# Side-chain swaps in a minibinder against an aminoacyl-tRNA hydrolase

The target is an aminoacyl-tRNA hydrolase from Bacteroidota, possibly a single domain of it. Its site combines a helix, neighboring strands and loops. Nothing here is measured: all structures and binding effects are computational predictions.

Target sequence: MISLPLSSYQKTETWENLSILKELRFKASLSGGKGGQNVNKVNTKIELYWTPAESKLIEEEVKQVLLTKLASKLSQEGELRIVCEEDRSQLKNKEKAMEKFYKLITACFKVQKKRKATKPTKSSVTKRLEGKSKQKTIKANRRKPEL

Starting binder, 94 residues: LSFMERALIYFFEAETAFERYIFLNDIAMAAPEESFAETAFYLRGMRENARNQEEPDQELISLLDEMVEAAEAGTFDADYYQGRVAAVLRRLSQ

Predicted starting complex, target first:
């Protein structure tokens, strides 16, 4: 397991290179229940589940950031659930759910800009069939932590 | 990758019969935008995958046989097959 700087987790590519999608569970179902207007059509729903505390692909420091930042979105058992039923195509719903997942987890690692006046104060979803690991990407953190 | 290529990949990765029918439905929805030859190509891929499962789903294989035959004959009716798949999905979702 290679340790990465926390700032790298703000990028979707970092998570893709870890193959984080292999830890997700998807549940497919029909939405809207019975009684559709057109018997030839179904409405679909996908649910995406992930339990960050049980991940085998990220280190404890990364898990602690997620558990803190996602606390209000995790179930009692620490499980993240994302639902998408916006499209009739299950393929599109699944891809939208994965996009929402990446946006949510990368946001946990973004640094907020301070607004004090002067004090001065100054990606691809089609790779799953390949199974594997992507080349790792590492970026030097250019800015010293400053709080 | 194209929409049909992605649907085939997700079909191959499906772990349940319900999921396989879901992605078969995606092929049927996309068929009017493709040639019959393209539609037949992806349906044959799904059929081969379904036949090679450890516990083959004979209902799915039979439906795929019909759909492949229709696509190869140039008579594939996307609305009809969406209805067939919808009926199975509703049964499985109970």
């Amino acid at each position: 397991m290679i340790s990465l700087p926390l700032s790298s987790y703000q990028k979707t590519e970092t998570w893709e290179n870890l193959s984080i999608l292999k830890e997700l569970r998807f549940k497919a179902s029909l939405s809207g229940g019975k009684g559709g207007q057109n018997v030839n059509k179904v409405n679909t729903k996908i649910e995406l589940y992930w339990t960050p505390a049980e991940s085998k692909l990220i280190e404890e420091e990364v898990k602690q950031v997620l558990l803190t930042k996602l606390a209000s979105k995790l179930s009692q058992e620490g499980e993240l659930r994302i639902v998408c039923e916006e499209d009739r195509s299950q393929l599109k719903n699944k891809e939208k759910a994965m996009e929402k997942f990446y946006k949510l987890i990368t946001a946990c690692f973004k640094v907020q800009k301070k607004r004090k006046a002067t004090k001065p104060t100054k990606s691809s979803v089609t790779k799953r069939l390949e199974g594997k690991s992507k080349q790792k990407t590492i970026k030097a953190n250019r800015r010293k932590p400053e709080l | 990758l194209s929409f049909m290529e992605r649907a085939l990949i997700y079909f191959f990765e499906a772990e349940t019969a319900f999921e396989r029918y879901i992605f078969l439905n995606d092929i049927a929805m996309a068929a009017p935008e493709e040639s019959f030859a393209e539609t037949a190509f992806y349906l044959r891929g799904m059929r081969e995958n379904a036949r090679n499962q450890e516990e083959p789903d004979q209902e799915l294989i039979s439906l795929l046989d019909e759909m492949v035959e229709a696509a190869e004959a140039g008579t594939f009716d996307a609305d009809y097959y969406q209805g067939r798949v919808a009926a199975v999905l509703r049964r499985l979702s109970q």

Binder helices 1 and 2 meet the target around L91, helix 2 also reaches the strands, and helix 5 approaches the loop around K41. Each variant is built on and compared with the baseline, the best design so far.

## E13D and Q82F

For E13D with Q82F, predicted binding is much lower. Binder E13 has no persistent target contact, and Q82 only grazes target N40. The variant cannot be placed reliably, and such sparse original contacts do not explain the loss.

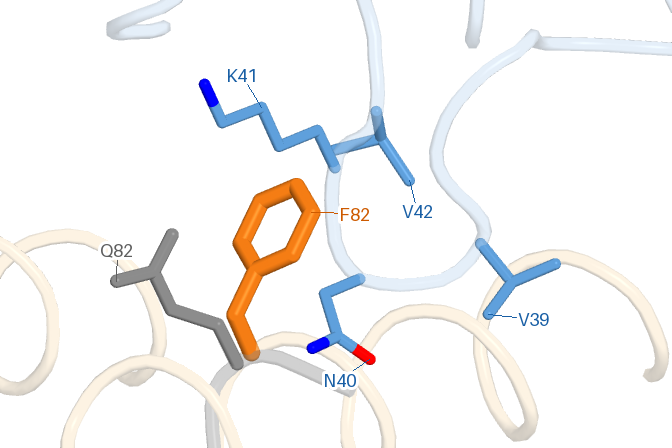
Q82F overlaid on the baseline pose near target V39 to V42, with the old side chain gray, the new one orange and target residues blue. Throughout, dashed lines are the polar contacts of just the one model drawn; some don't hold up in repeat predictions, and the text doesn't count them.

## F3Y and R90M

With F3Y and R90M, modelled binding comes out weaker than for the baseline. Binder F3 rests against target L91 and K92, while R90 hydrogen-bonds to the backbone of target V39 and K41. The new pose is uncertain, but methionine cannot donate those bonds, a plausible cost.

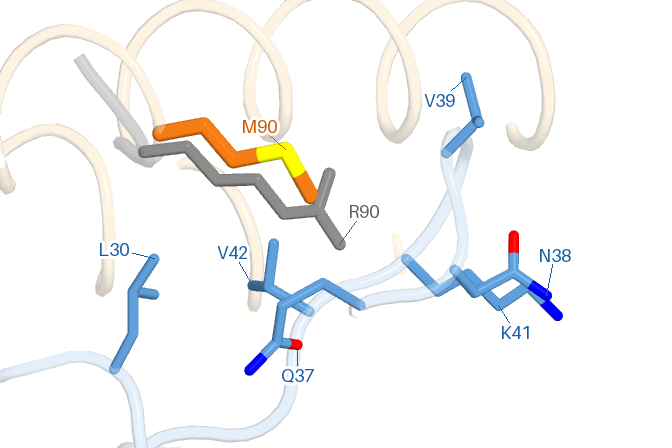
R90M near target V39, K41 and V42.

## F3Q, E13D and R90T

It seems that F3Q, E13D and R90T together are highly unfavorable to predicted binding. No dependable pose emerges. Glutamine replaces the ring beside target L91 with a polar group, and threonine is probably too short to reach the loop backbone as arginine does.

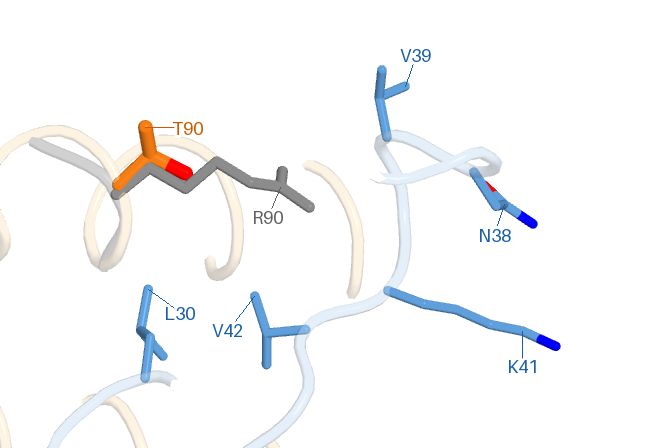
R90T overlaid on the baseline pose near target V39, K41 and V42.

## F3M and I9L

It would seem that F3M with I9L leaves predicted affinity far lower. Both swaps stay hydrophobic, yet the binder's placement becomes unclear. Flexible methionine may cover target L91 and K92 less well than phenylalanine, although changing binder I9, which makes no lasting target contact, could also disturb helix 1.

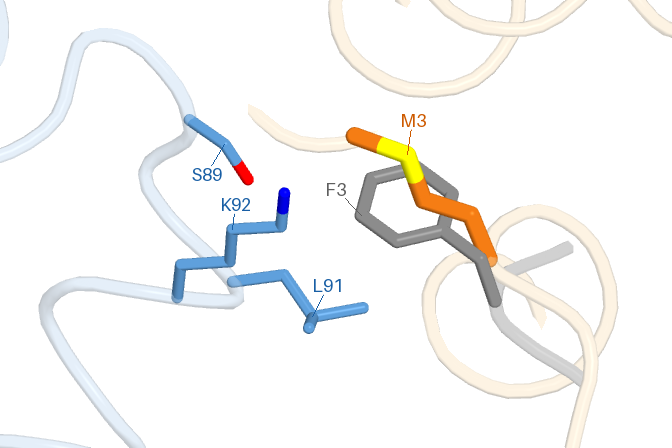
F3M overlaid on the baseline pose near target L91 and K92.

## F23L, D26L and Q82H

For F23L, D26L and Q82H, computed binding is much lower. Binder F23 lies against target Q90 and L91, and D26 hydrogen-bonds to their backbone and to target S89. Aspartate suits the exposed amides at a helix start, which leucine cannot satisfy. This may contribute, though the variant has no reliable pose.

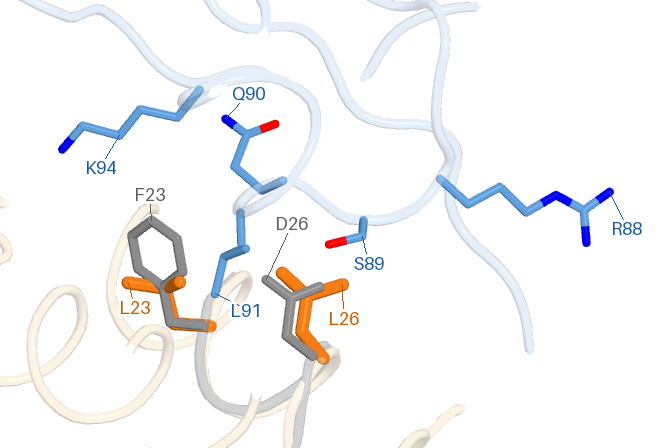
D26L and F23L overlaid on the baseline pose near target S89, Q90 and L91.

## E33K and Y80E

With E33K and Y80E, predicted binding comes out far weaker. Neither binder position, in helices 2 and 5, contacts the target consistently, and the new pose is unresolved. Both swaps change charge, but the contacts offer no explanation.

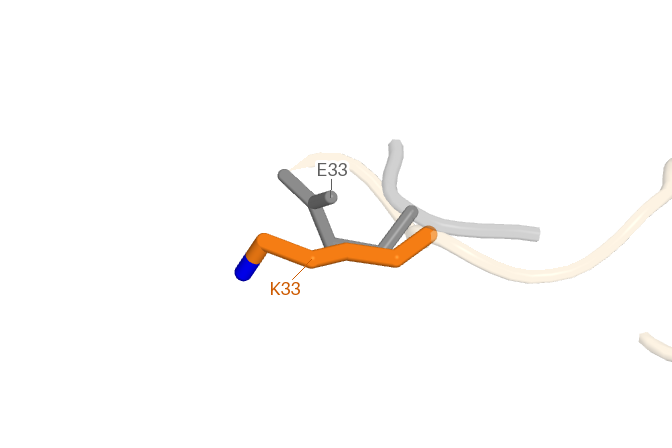
E33K overlaid on the baseline pose, with no target residue close enough to show.

## L1F, R6H and E15D

L1F, R6H and E15D appear strongly unfavorable to modelled binding. Of these binder residues, only R6 engages the target, lying along L91 and forming a salt bridge with E95. Shorter, mostly neutral histidine probably cannot keep that pairing, though the variant's placement is uncertain.

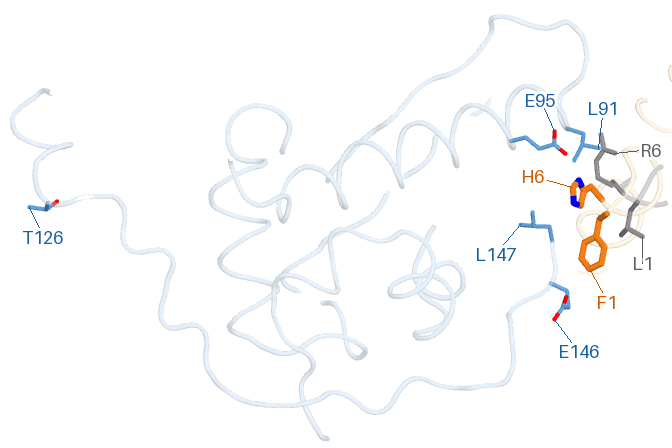
R6H and L1F, shown with target residues including L91 and E95.

## Y10S and I22Y

Y10S with I22Y leaves expected affinity far lower. Binder Y10 covers target L91 and K94 and hydrogen-bonds to E95, while I22 sits against target T44 and Q90. Serine gives up the ring's reach, and tyrosine may crowd position 22. No trustworthy pose is available to check either idea.

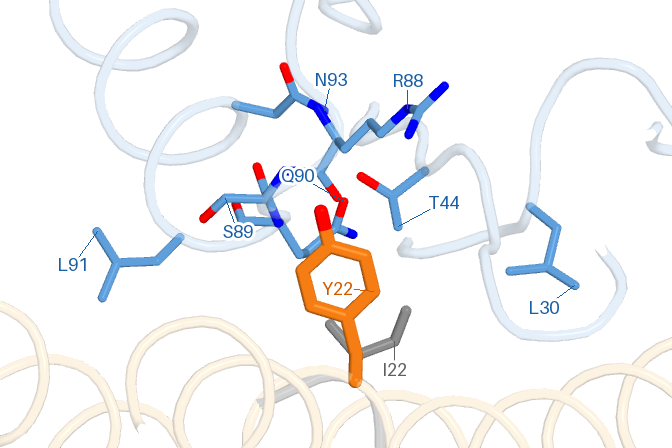
I22Y overlaid on the baseline pose near target T44 and Q90.

## D26H and R90F

For D26H with R90F, predicted binding is much lower. The swaps replace the binder's hydrogen-bonding groups at two stretches of target backbone, Q90 to L91 and V39 to K41. The rings probably substitute poorly for these charged groups, and the pose is left undetermined.

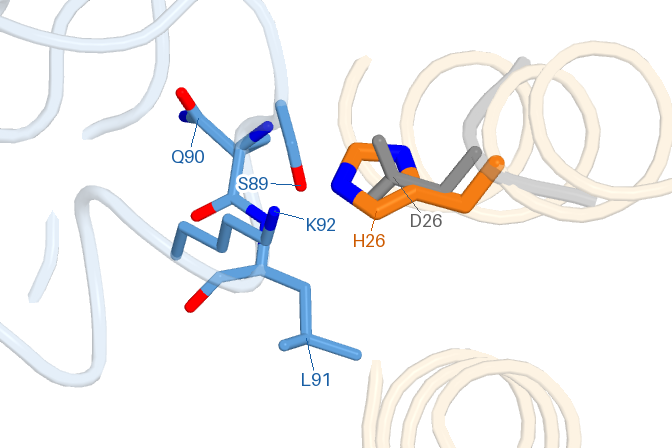
D26H overlaid on the baseline pose near target S89, Q90 and L91.

## L1I and Q82L

With L1I and Q82L, computed binding comes out far weaker. Binder L1 has no regular target contact, Q82 merely brushes target N40, and the variant has no settled placement. Every replacement of Q82 accompanies a loss, hinting that its amide matters, but none is tested alone.

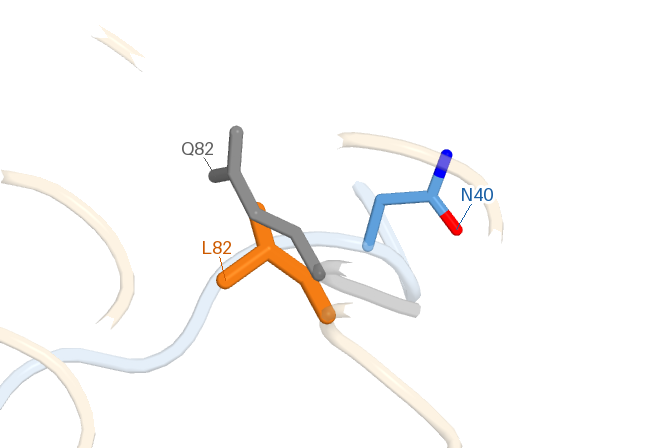
Q82L overlaid on the baseline pose near target N40.

## I22S and F41Y

It seems that I22S with F41Y is highly favorable to predicted binding, and both swaps enter the baseline. Binder S22 keeps contact with target Q90 but loses T44, while position 41, in helix 3, stays off the interface. The pose shifts: the backbone of binder E19 gains a hydrogen bond to target Q90, and binder L89 loosens from target L30 and V42. A smaller residue 22 may let helix 2 seat better, although F41Y could contribute indirectly.

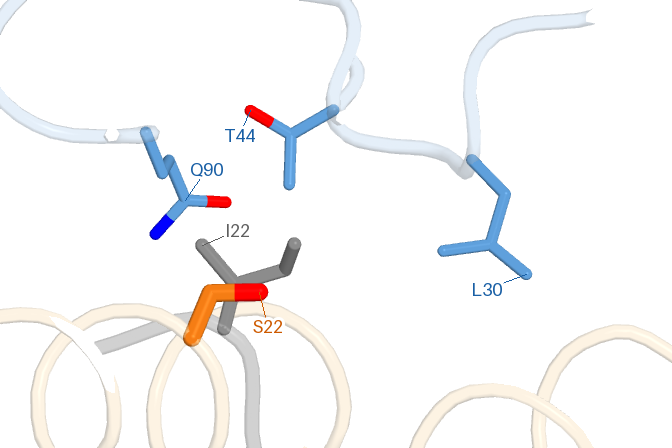
I22S near target L30, T44 and Q90.

## S2E and E19V

It would seem that S2E with E19V leaves predicted affinity lower. Binder position 2 stays clear of the target. V19 lacks the backbone hydrogen bond that E19 makes to target Q90 and only skims target A28. Valine's branching may shift helix 2, and a new bond from binder S22 to target Q90 apparently does not compensate.

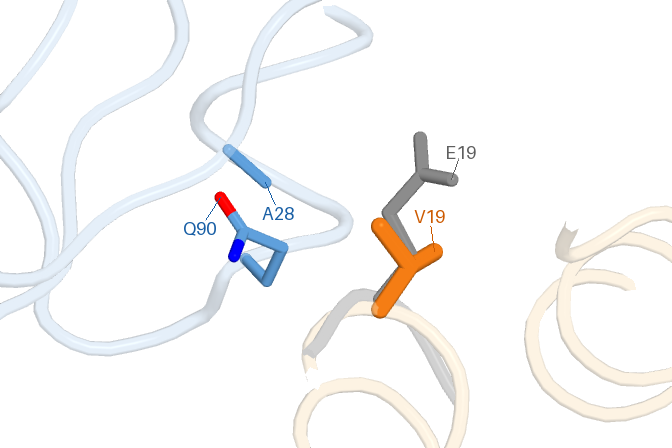
E19V near target A28 and Q90.

## F23L, M29L and A86S

For F23L, M29L and A86S, modelled binding is much lower. Binder L23 scarcely reaches target Q90 and L91, whereas L29 retains contact with target R88 and S89. Binder S86 adds a hydrogen bond to the target N40 backbone, and S22 adds bonds to target T44 and Q90, but binder R90 loses its bond to the target K41 backbone. The loss of that bond and of the aromatic packing may outweigh these gains.

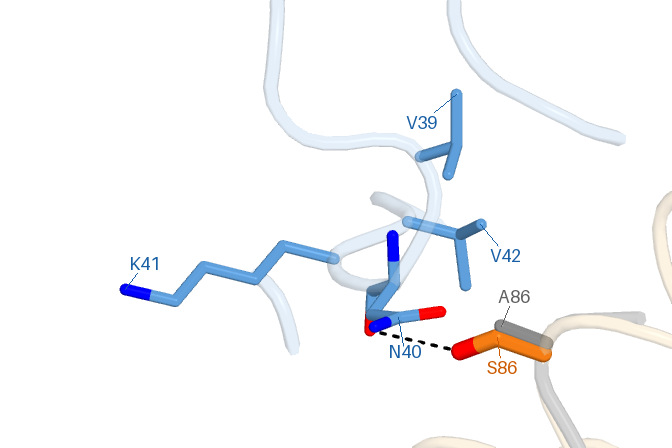
A86S near target N40, K41 and V42.

## R6I, L89E and R90M

With R6I, L89E and R90M, predicted binding comes out far weaker. No pose is well defined. Isoleucine cannot form a salt bridge with target E95, nor can methionine replace arginine's bonds to the loop backbone. Glutamate also puts a charge where binder L89 lightly meets the hydrophobic target L30 and V42.

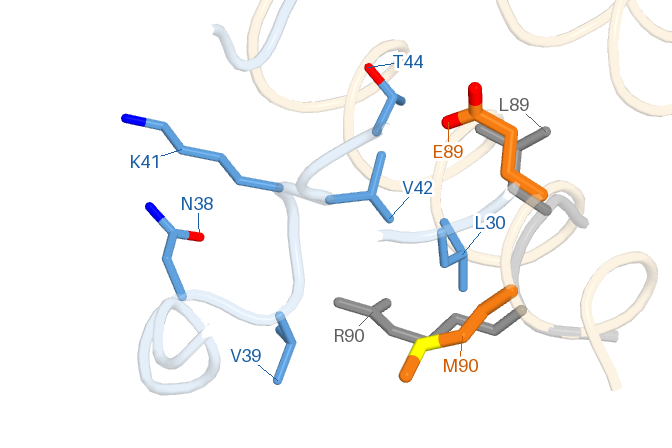
R90M and L89E overlaid on the baseline pose near target L30, V39, K41 and V42.

## S22G, V85I and V88I

S22G, V85I and V88I together appear favorable to predicted binding and are carried forward. Binder G22 makes only marginal contact with target Q90, while binder F18 gains packing against target T44, and D26 against target L91. Removing the side chain may let helix 2 settle closer. Positions 85 and 88 remain out of regular target contact, but could adjust the binder's internal packing.

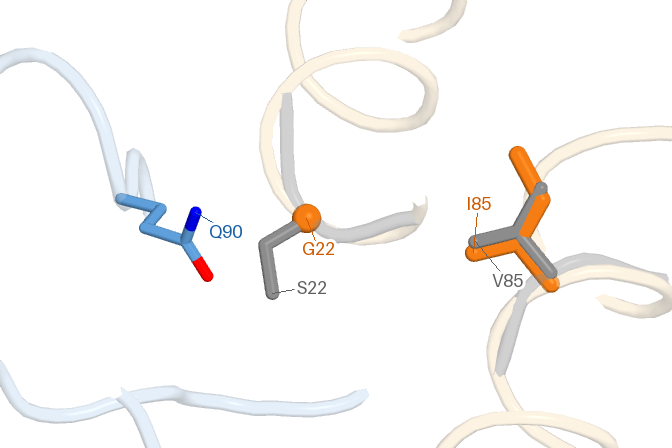
S22G and V85I near target Q90, with the previous binder overlaid on the new pose.

## What the predictions favor

The best design carries I22G, F41Y, V85I and V88I. It has a confidently modelled interface and is predicted to bind far better than the start.

Final sequence: LSFMERALIYFFEAETAFERYGFLNDIAMAAPEESFAETAYYLRGMRENARNQEEPDQELISLLDEMVEAAEAGTFDADYYQGRIAAILRRLSQ

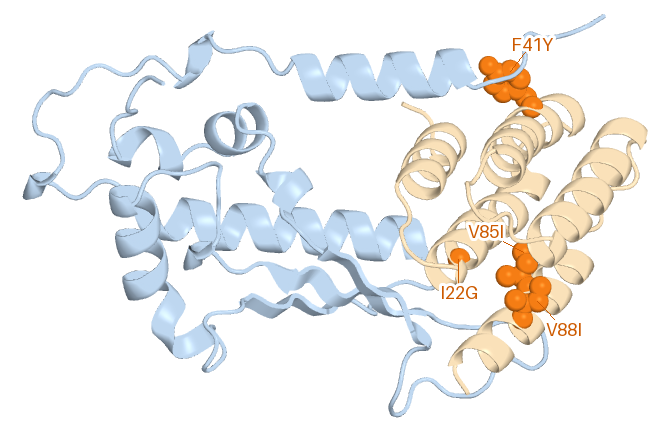
The final complex, with the target pale blue, the binder pale orange and side chains that differ from the start as orange spheres.

The predictions favor aromatic binder residues F3, Y10 and F23 around target L91, with R6 and Y10 bonding to target E95. In helix 2, D26 supplies a carboxylate for target S89 and the start of the target helix, and the E19 backbone bonds to target Q90. Binder F18 covers target A28 to L30 and T44, and M29 lies against target R88 and S89. Position 22 appears to suit a very small residue.

Helix 5 offers largely polar partners. In the final model, binder R90 bonds to the backbone of target N38 and K41, D79 forms a salt bridge with target K41, and Q82 bonds to target R88. The small binder residues G83 and A86 lie close against target N40 to V42.

The predictions argue against bulk at binder position 22, removing the aromatics around target L91, and replacing R6, D26, Q82 or R90, even when other hydrogen bonds are gained. Because every variant combines swaps, these preferences are inferences rather than isolated effects.